A nanobody against a Methanothermobacter glycerophosphodiester phosphodiesterase

Target sequence: MLITSFYHGSLKKIKTLNENIETGAIFSCQPIKPEKLALDARADAIFPKHKFVNQKMIEKVHEHKIKIYPWTIDNPKTAKKLIKLGADGIVTNKLIGPKLHY

Starting nanobody: QVQLQESGGGLVQAGGSLRLSCAASGTVSDNYLNGWYRQAPGKQREWVAGIDSGGDIDYADFVKGRFTISRDNAKNTVFLQMNSLKPEDTAVYYCNRLALDGGIQTAPWGKGTQVTVSS

In silico complex, binder last:
């Protein structure tokens, strides 16, 4: 079970109550230290808005075994770019598969 | 849930060839991105090549025409033919498969297959 929230303090409380629940910290910014943002929340993953994601962010969180799932991806080119950079997955509102390009 | 199994790694001399396979089983979406990645000890995992469900293929610049990705959709298997191997290609090779359906989609990794290129 994965719980995600913009309220990072709530994620930390969840981990205190049950360490087995996987958590993801949602944010819409480019943190100076994305790994510290996640570690302070005891999060297993980060869910950044995709436009703020770069290679450095991915590398820094992966050094601490933290996964990254950018949101919200609405086309396959953006999905390909993020996966190539090393994202562990993506968040989409709907099907965006390659069949949609002609 | 999709499961991935890499195979085909091994020890080969420089200039040699290997063919890697990535077999998907379980709940396999026909709307996907498959990728090959590699990770040498102490280094970050890096993307090598990718193919999508529509057949669109892309390669990392360091491939330089030495590697060829292909697939057999009937077997849900993606291949990486690696020619002209160099010692710098030594790494554990991973595949992943990202479903492009709605919601939170993970790109699960296989267990990896070791490729060792000796001089």
């Amino acid at each position: 079970m994965l719980i995600t929230s913009f309220y990072h303090g709530s994620l930390k409380k969840i981990k205190t109550l049950n360490e087995n629940i996987e958590t993801g910290a949602i944010f819409s910014c480019q943190p100076i230290k994305p790994e510290k943002l996640a570690l302070d929340a005891r999060a297993d993953a980060i869910f950044p808005k995709h436009k703020f994601v770069n290679q450095k962010m991915i590398e820094k969180v992966h050094e601490h075994k933290i996964k990254i799932y950018p949101w919200t991806i609405d086309n396959p080119k953006t999905a390909k770019k993020l996966i190539k950079l090393g994202a562990d997955g993506i968040v989409t509102n709907k099907l965006i598969g390659p069949k949609l390009h002609y | 849930q999709v499961q991935l199994q890499e195979s085909g790694g091994g020890l080969v001399q420089a200039g040699g060839s290997l063919r890697l396979s990535c077999a998907a089983s379980g709940t396999v979406s026909d709307n996907y991105l498959n990728g090959w990645y590699r990770q040498a000890p102490g280094k970050q995992r890096e993307w090598v090549a990718g193919i999508d469900s529509g057949g669109d293929i892309d390669y990392a610049d360091f491939v330089k025409g030495r590697f060829t990705i292909s697939r057999d959709n009937a077997k849900n298997t993606v291949f990486l033919q690696m020619n002209s191997l160099k010692p710098e290609d030594t790494a554990v090779y991973y595949c992943n498969r990202l479903a492009l359906d709605g919601g939170i989609q993970t790109a699960p990794w296989g267990k990896g297959t070791q490729v060792t290129v000796s001089s």

The site centres on the target's strand and loop from D88 to P98, flanked by a helix bearing K80, I83 and K84 and by strands bearing E22 and F47. The nanobody's CDR3 pairs backbone to backbone with that segment, while acidic CDR2 residues face the helix lysines. Numbering is sequential along each chain rather than by an antibody scheme.

All structures and binding changes here are a computational model's predictions, not observations. Substitutions are in the nanobody, and each mutant is compared with the parent, the best design up to that point.

1. What does G54K do in CDR2, where the glycine only grazes target P98? Prediction: It is tolerated, and the parent stays. The lysine rests against P98, but nanobody D56 loses its salt bridge to target K80, and two CDR3 hydrogen bonds to target T92 disappear. Gain and losses may cancel.

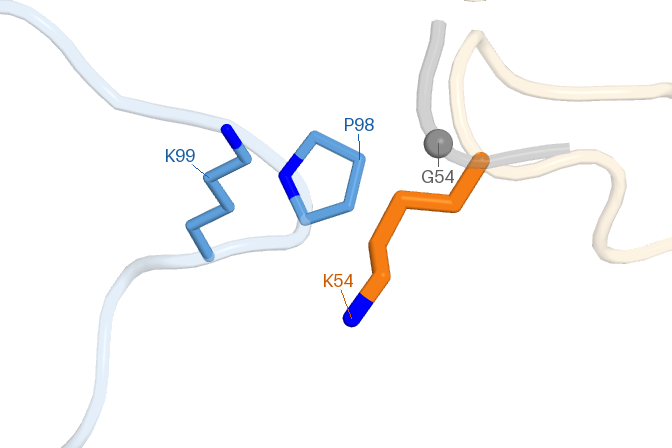
G54K near target P98 and K99, with the old side chain gray, the new one orange and target residues blue. Dashes in these pictures mark polar contacts in a single prediction; the description keeps to bonds found in a majority of the models.

2. CDR3's L100 lies against target I96 and G97 and shares a backbone hydrogen bond with I96. How does L100M fare? Prediction: The score is about level, so leucine stays. Methionine trades those contacts for target P76, and nanobody D101 loses its bond to target T92. One hydrophobic contact seems to compensate for the others.

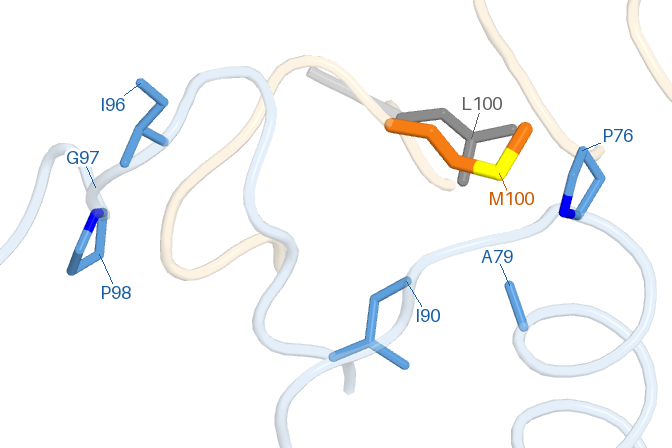
L100M among target P76, I96, G97 and P98.

3. What about A99S, at a CDR3 position with no lasting target contact? Prediction: It is neutral and is not kept. Serine makes no regular contact either, so its hydroxyl apparently finds no partner on the target.

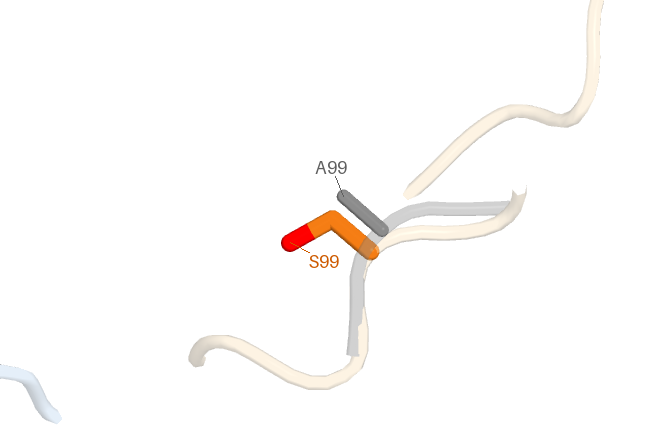
A99S, with no target residue near enough to draw.

4. CDR3's T106 sits against target Y69. What follows from T106R? Prediction: The complex is stabilized, and this mutant becomes the parent. Arginine keeps the Y69 contact and adds a salt bridge to target E22. Its length and positive charge probably let it reach an acid that threonine cannot.

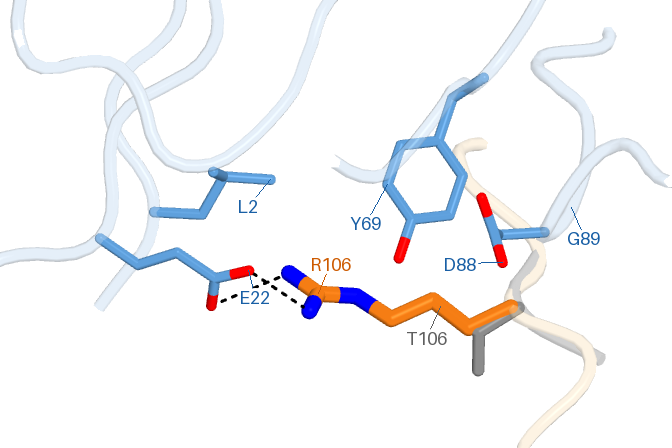
T106R with target L2, E22 and Y69.

5. What happens with L98Y, where the CDR3 leucine nestles against target I83 and I90? Prediction: The mutant is inferior by the score and is dropped. Tyrosine touches target I83 and A87 and hydrogen-bonds to their backbones, and nanobody L33 gains contact with I83. However, the I90 contact goes, as do CDR3 hydrogen bonds to target T92 and I96. The larger ring may push the loop out of place.

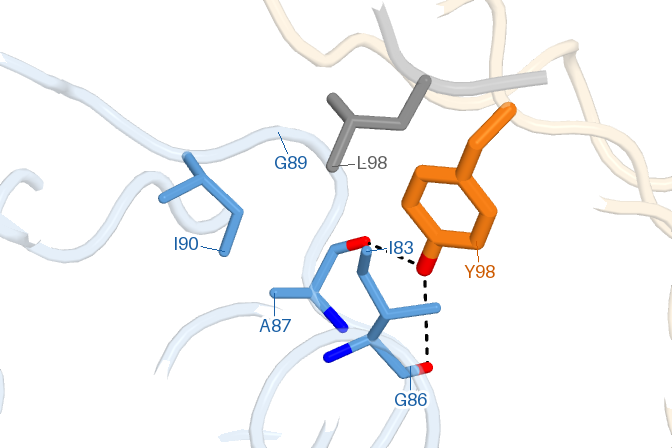
L98Y with target I83, A87 and I90.

6. In CDR2, S53 brushes target P98 and D58 forms a salt bridge with target K84. In CDR3, D101 touches target L95, and both D101 and G103 hydrogen-bond to target T92. What does S53G+D58H+D101S+G103S do? Prediction: The mutant is far less likely to bind, by the model, and is discarded. It cannot be placed reliably on the target, so its contacts are unknown. Losing acidic groups may matter, but no single substitution can be blamed.

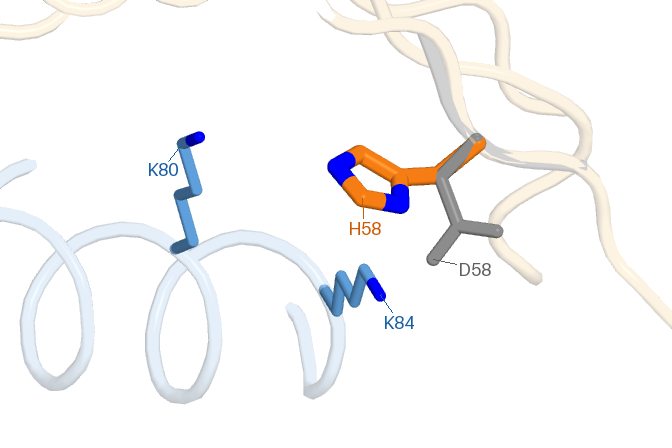
D58H overlaid on the parent's pose, with target K80 and K84.

7. R106 pairs with target E22 and leans on target Y69. How does R106N compare? Prediction: It is damaging, so arginine stays. Asparagine still touches Y69 and hydrogen-bonds to it, but the salt bridge is gone. A short, neutral amide seems a poor replacement for the charge pair.

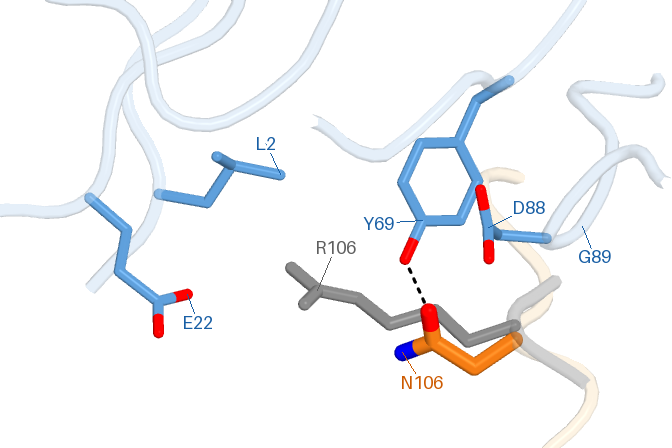
R106N with target E22 and Y69.

8. What does D58N do to the CDR2 aspartate that pairs with target K84? Prediction: It greatly destabilizes the complex and is rejected. The model finds no dependable arrangement of the two proteins. Asparagine is nearly the same size as aspartate, which points to the missing charge. Losing that charge could also account for mutant 6.

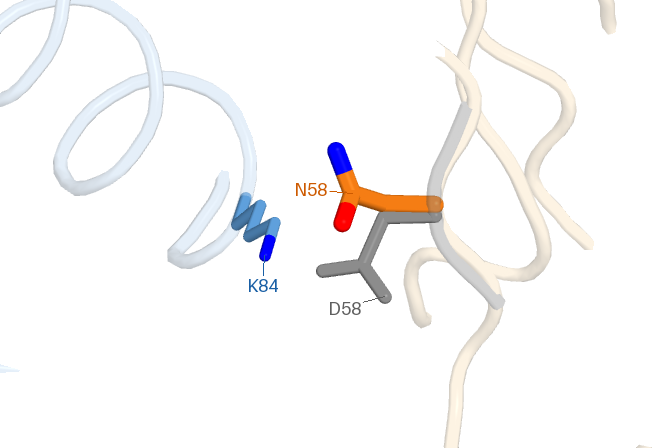
D58N overlaid on the parent's pose, with target K84.

9. G102 in CDR3 only skims target T92, K94 and L95. What is the effect of G102P? Prediction: It is advantageous and is carried forward. Proline fits against target N93, K94 and L95, although nanobody G103 gives up one of its hydrogen bonds to T92. The ring probably adds contact surface while stiffening the loop in a suitable shape.

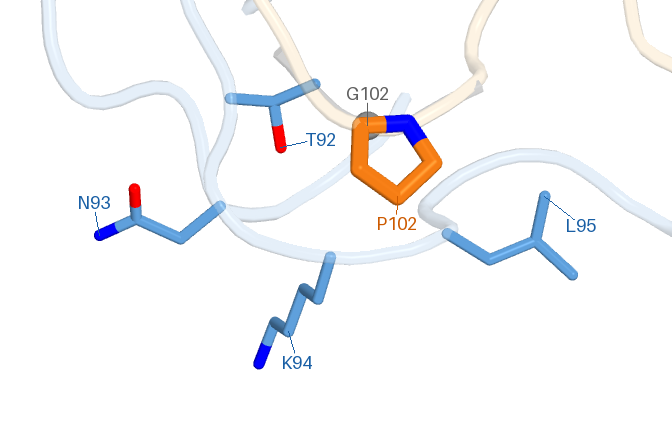
G102P with target T92, N93, K94 and L95.

10. With P102 in place, R106 still contacts target E22 and Y69. What does R106N do in this setting? Prediction: The mutant is inferior by the score and is set aside. Asparagine again touches and hydrogen-bonds to Y69 while losing E22, suggesting that the salt bridge matters with or without the proline.

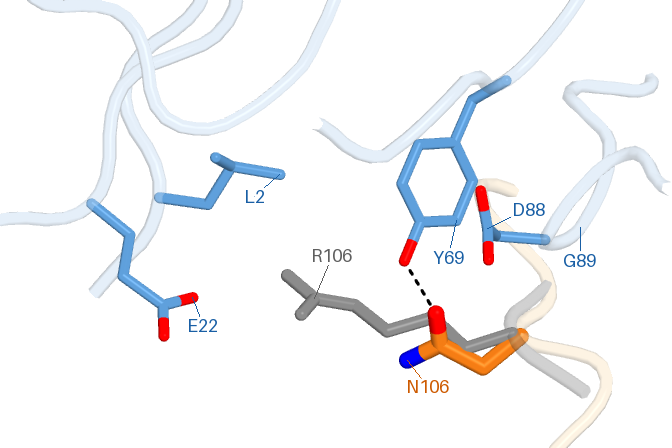
R106N with target L2, E22 and Y69.

11. G103 makes a backbone-to-backbone hydrogen bond with target T92. How does G103K fare? Prediction: It is severely damaging, and glycine stays. The hydrogen bond survives, while nanobody P102 loses touch with target N93. That small change hardly explains so large a drop; the loop may need glycine's small size or backbone freedom.

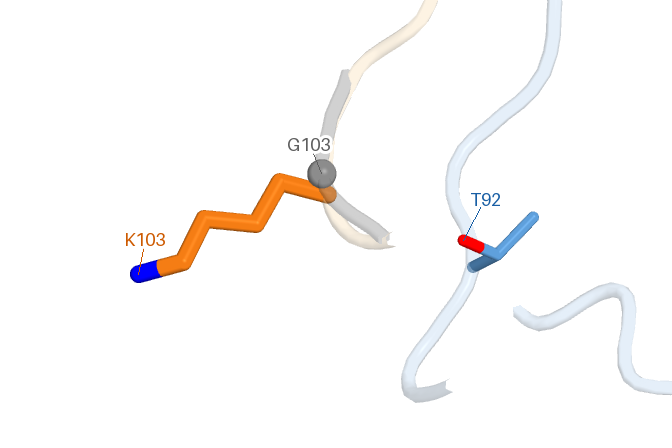
G103K beside target T92.

12. In CDR1, N31 touches target L95 and G97, while N34 has no lasting target contact. In CDR3, D101 grazes target T92, K94 and L95, and Q105 pairs its backbone with target I90. What comes of N31D+N34S+D101E+Q105N? Prediction: The mutant is superior by the score and becomes the parent. D31 keeps only G97, while S34, E101 and N105 behave like their predecessors. Nanobody R106 gains contact with target L2, and L100 loses its backbone bond to target I96. These shifts do not clearly explain the gain, and no substitution can be credited alone.

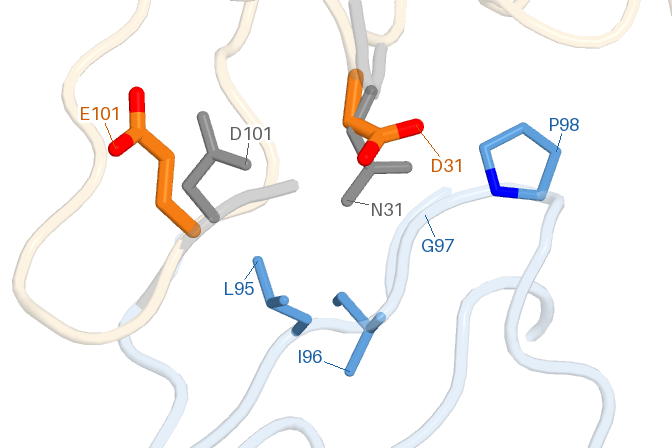
N31D and D101E with target L95, I96, G97 and P98.

13. What does G103W do at the glycine whose backbone bonds to target T92? Prediction: Binding becomes much less likely, by the model, and the parent stands. The bond persists, and W103 and nanobody E101 each add another to T92, but P102 again loses target N93. As with lysine, a side chain here may strain the loop, outweighing any extra hydrogen bonds.

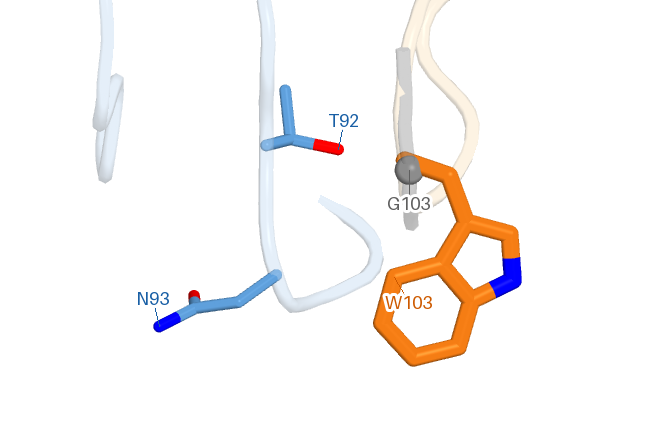
G103W with target T92 and N93.

14. How does D58Y, at the salt bridge to target K84, compare with the parent? Prediction: It destabilizes the complex and is not kept. Tyrosine lies against target K80 instead, and nanobody R106 loses target L2. As with asparagine, the likely cost is the negative charge, which an aromatic contact does not replace.

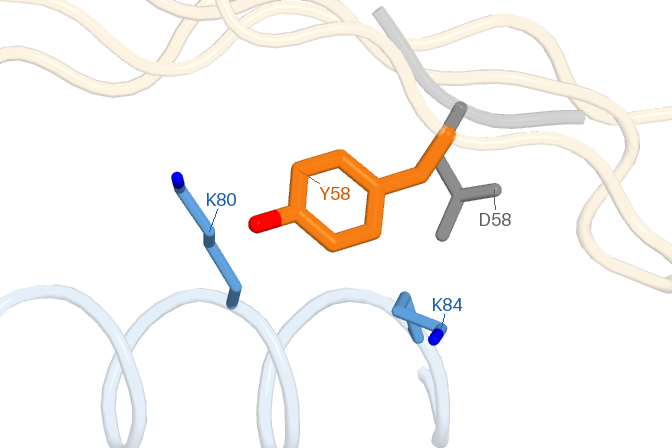
D58Y with target K80 and K84.

15. What about G103R, at the backbone link to target T92? Prediction: It is damaging, though less so than lysine or tryptophan, and glycine is retained. The link holds, while nanobody R106 loses target L2. All these replacements keep the T92 bond, so the penalty probably lies in crowding or loop geometry.

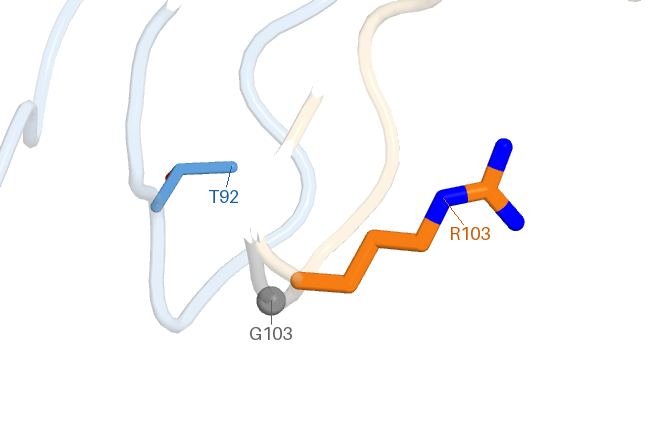
G103R beside target T92.

16. I57 in CDR2 has no persistent target contact. What does I57T do? Prediction: It is tolerated, with about the same score, and the parent is unchanged. Threonine also stays off the target, so polarity here appears to matter little.

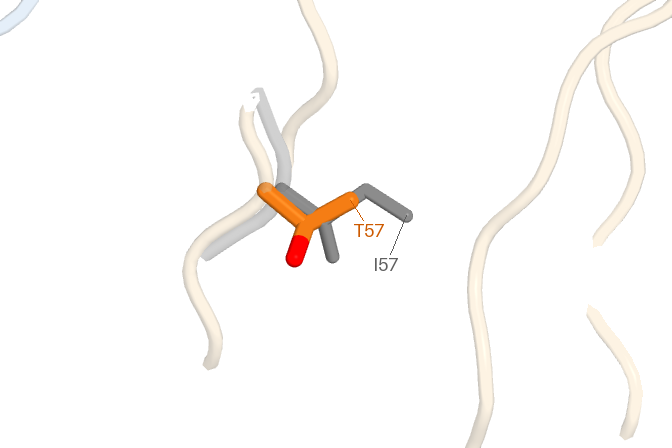
I57T, with no target residue within drawing range.

The best design is mutant 12, carrying N31D+N34S+D101E+G102P+Q105N+T106R. It is predicted to be far superior to the start, though the modelled interface is only moderately certain.

Final nanobody: QVQLQESGGGLVQAGGSLRLSCAASGTVSDDYLSGWYRQAPGKQREWVAGIDSGGDIDYADFVKGRFTISRDNAKNTVFLQMNSLKPEDTAVYYCNRLALEPGINRAPWGKGTQVTVSS

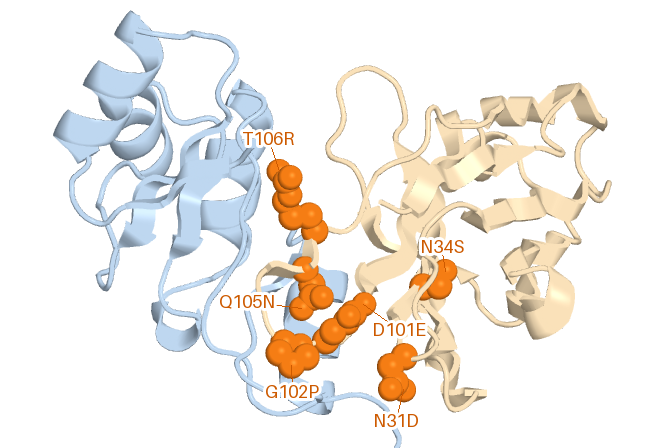
The final complex, with the target pale blue, the nanobody pale orange and side chains that differ from the start as orange spheres.

What does this target want from a binder? The predictions favor a CDR3 whose backbone pairs with target T92, I90 and D88 through positions 103, 105 and 107. They favor proline at 102 against target N93 to L95, glycine at 103, and a long, positive side chain at 106 that reaches target E22 across Y69. Position 98 suits a compact hydrophobic residue between target I83 and I90, while position 100 accepts leucine or methionine.

In CDR2, the predictions favor aspartate at 58 opposite target K84. Nanobody D52 and D56 pair with target K80, and I104 covers target F47 and V91, though these positions are untested. Positions 54, 57 and 99 each tolerate the one alternative tried. The changes to avoid, by the model, are removing the charge at 58 or 106, putting tyrosine at 98 and placing a large side chain at 103, even when new hydrogen bonds appear.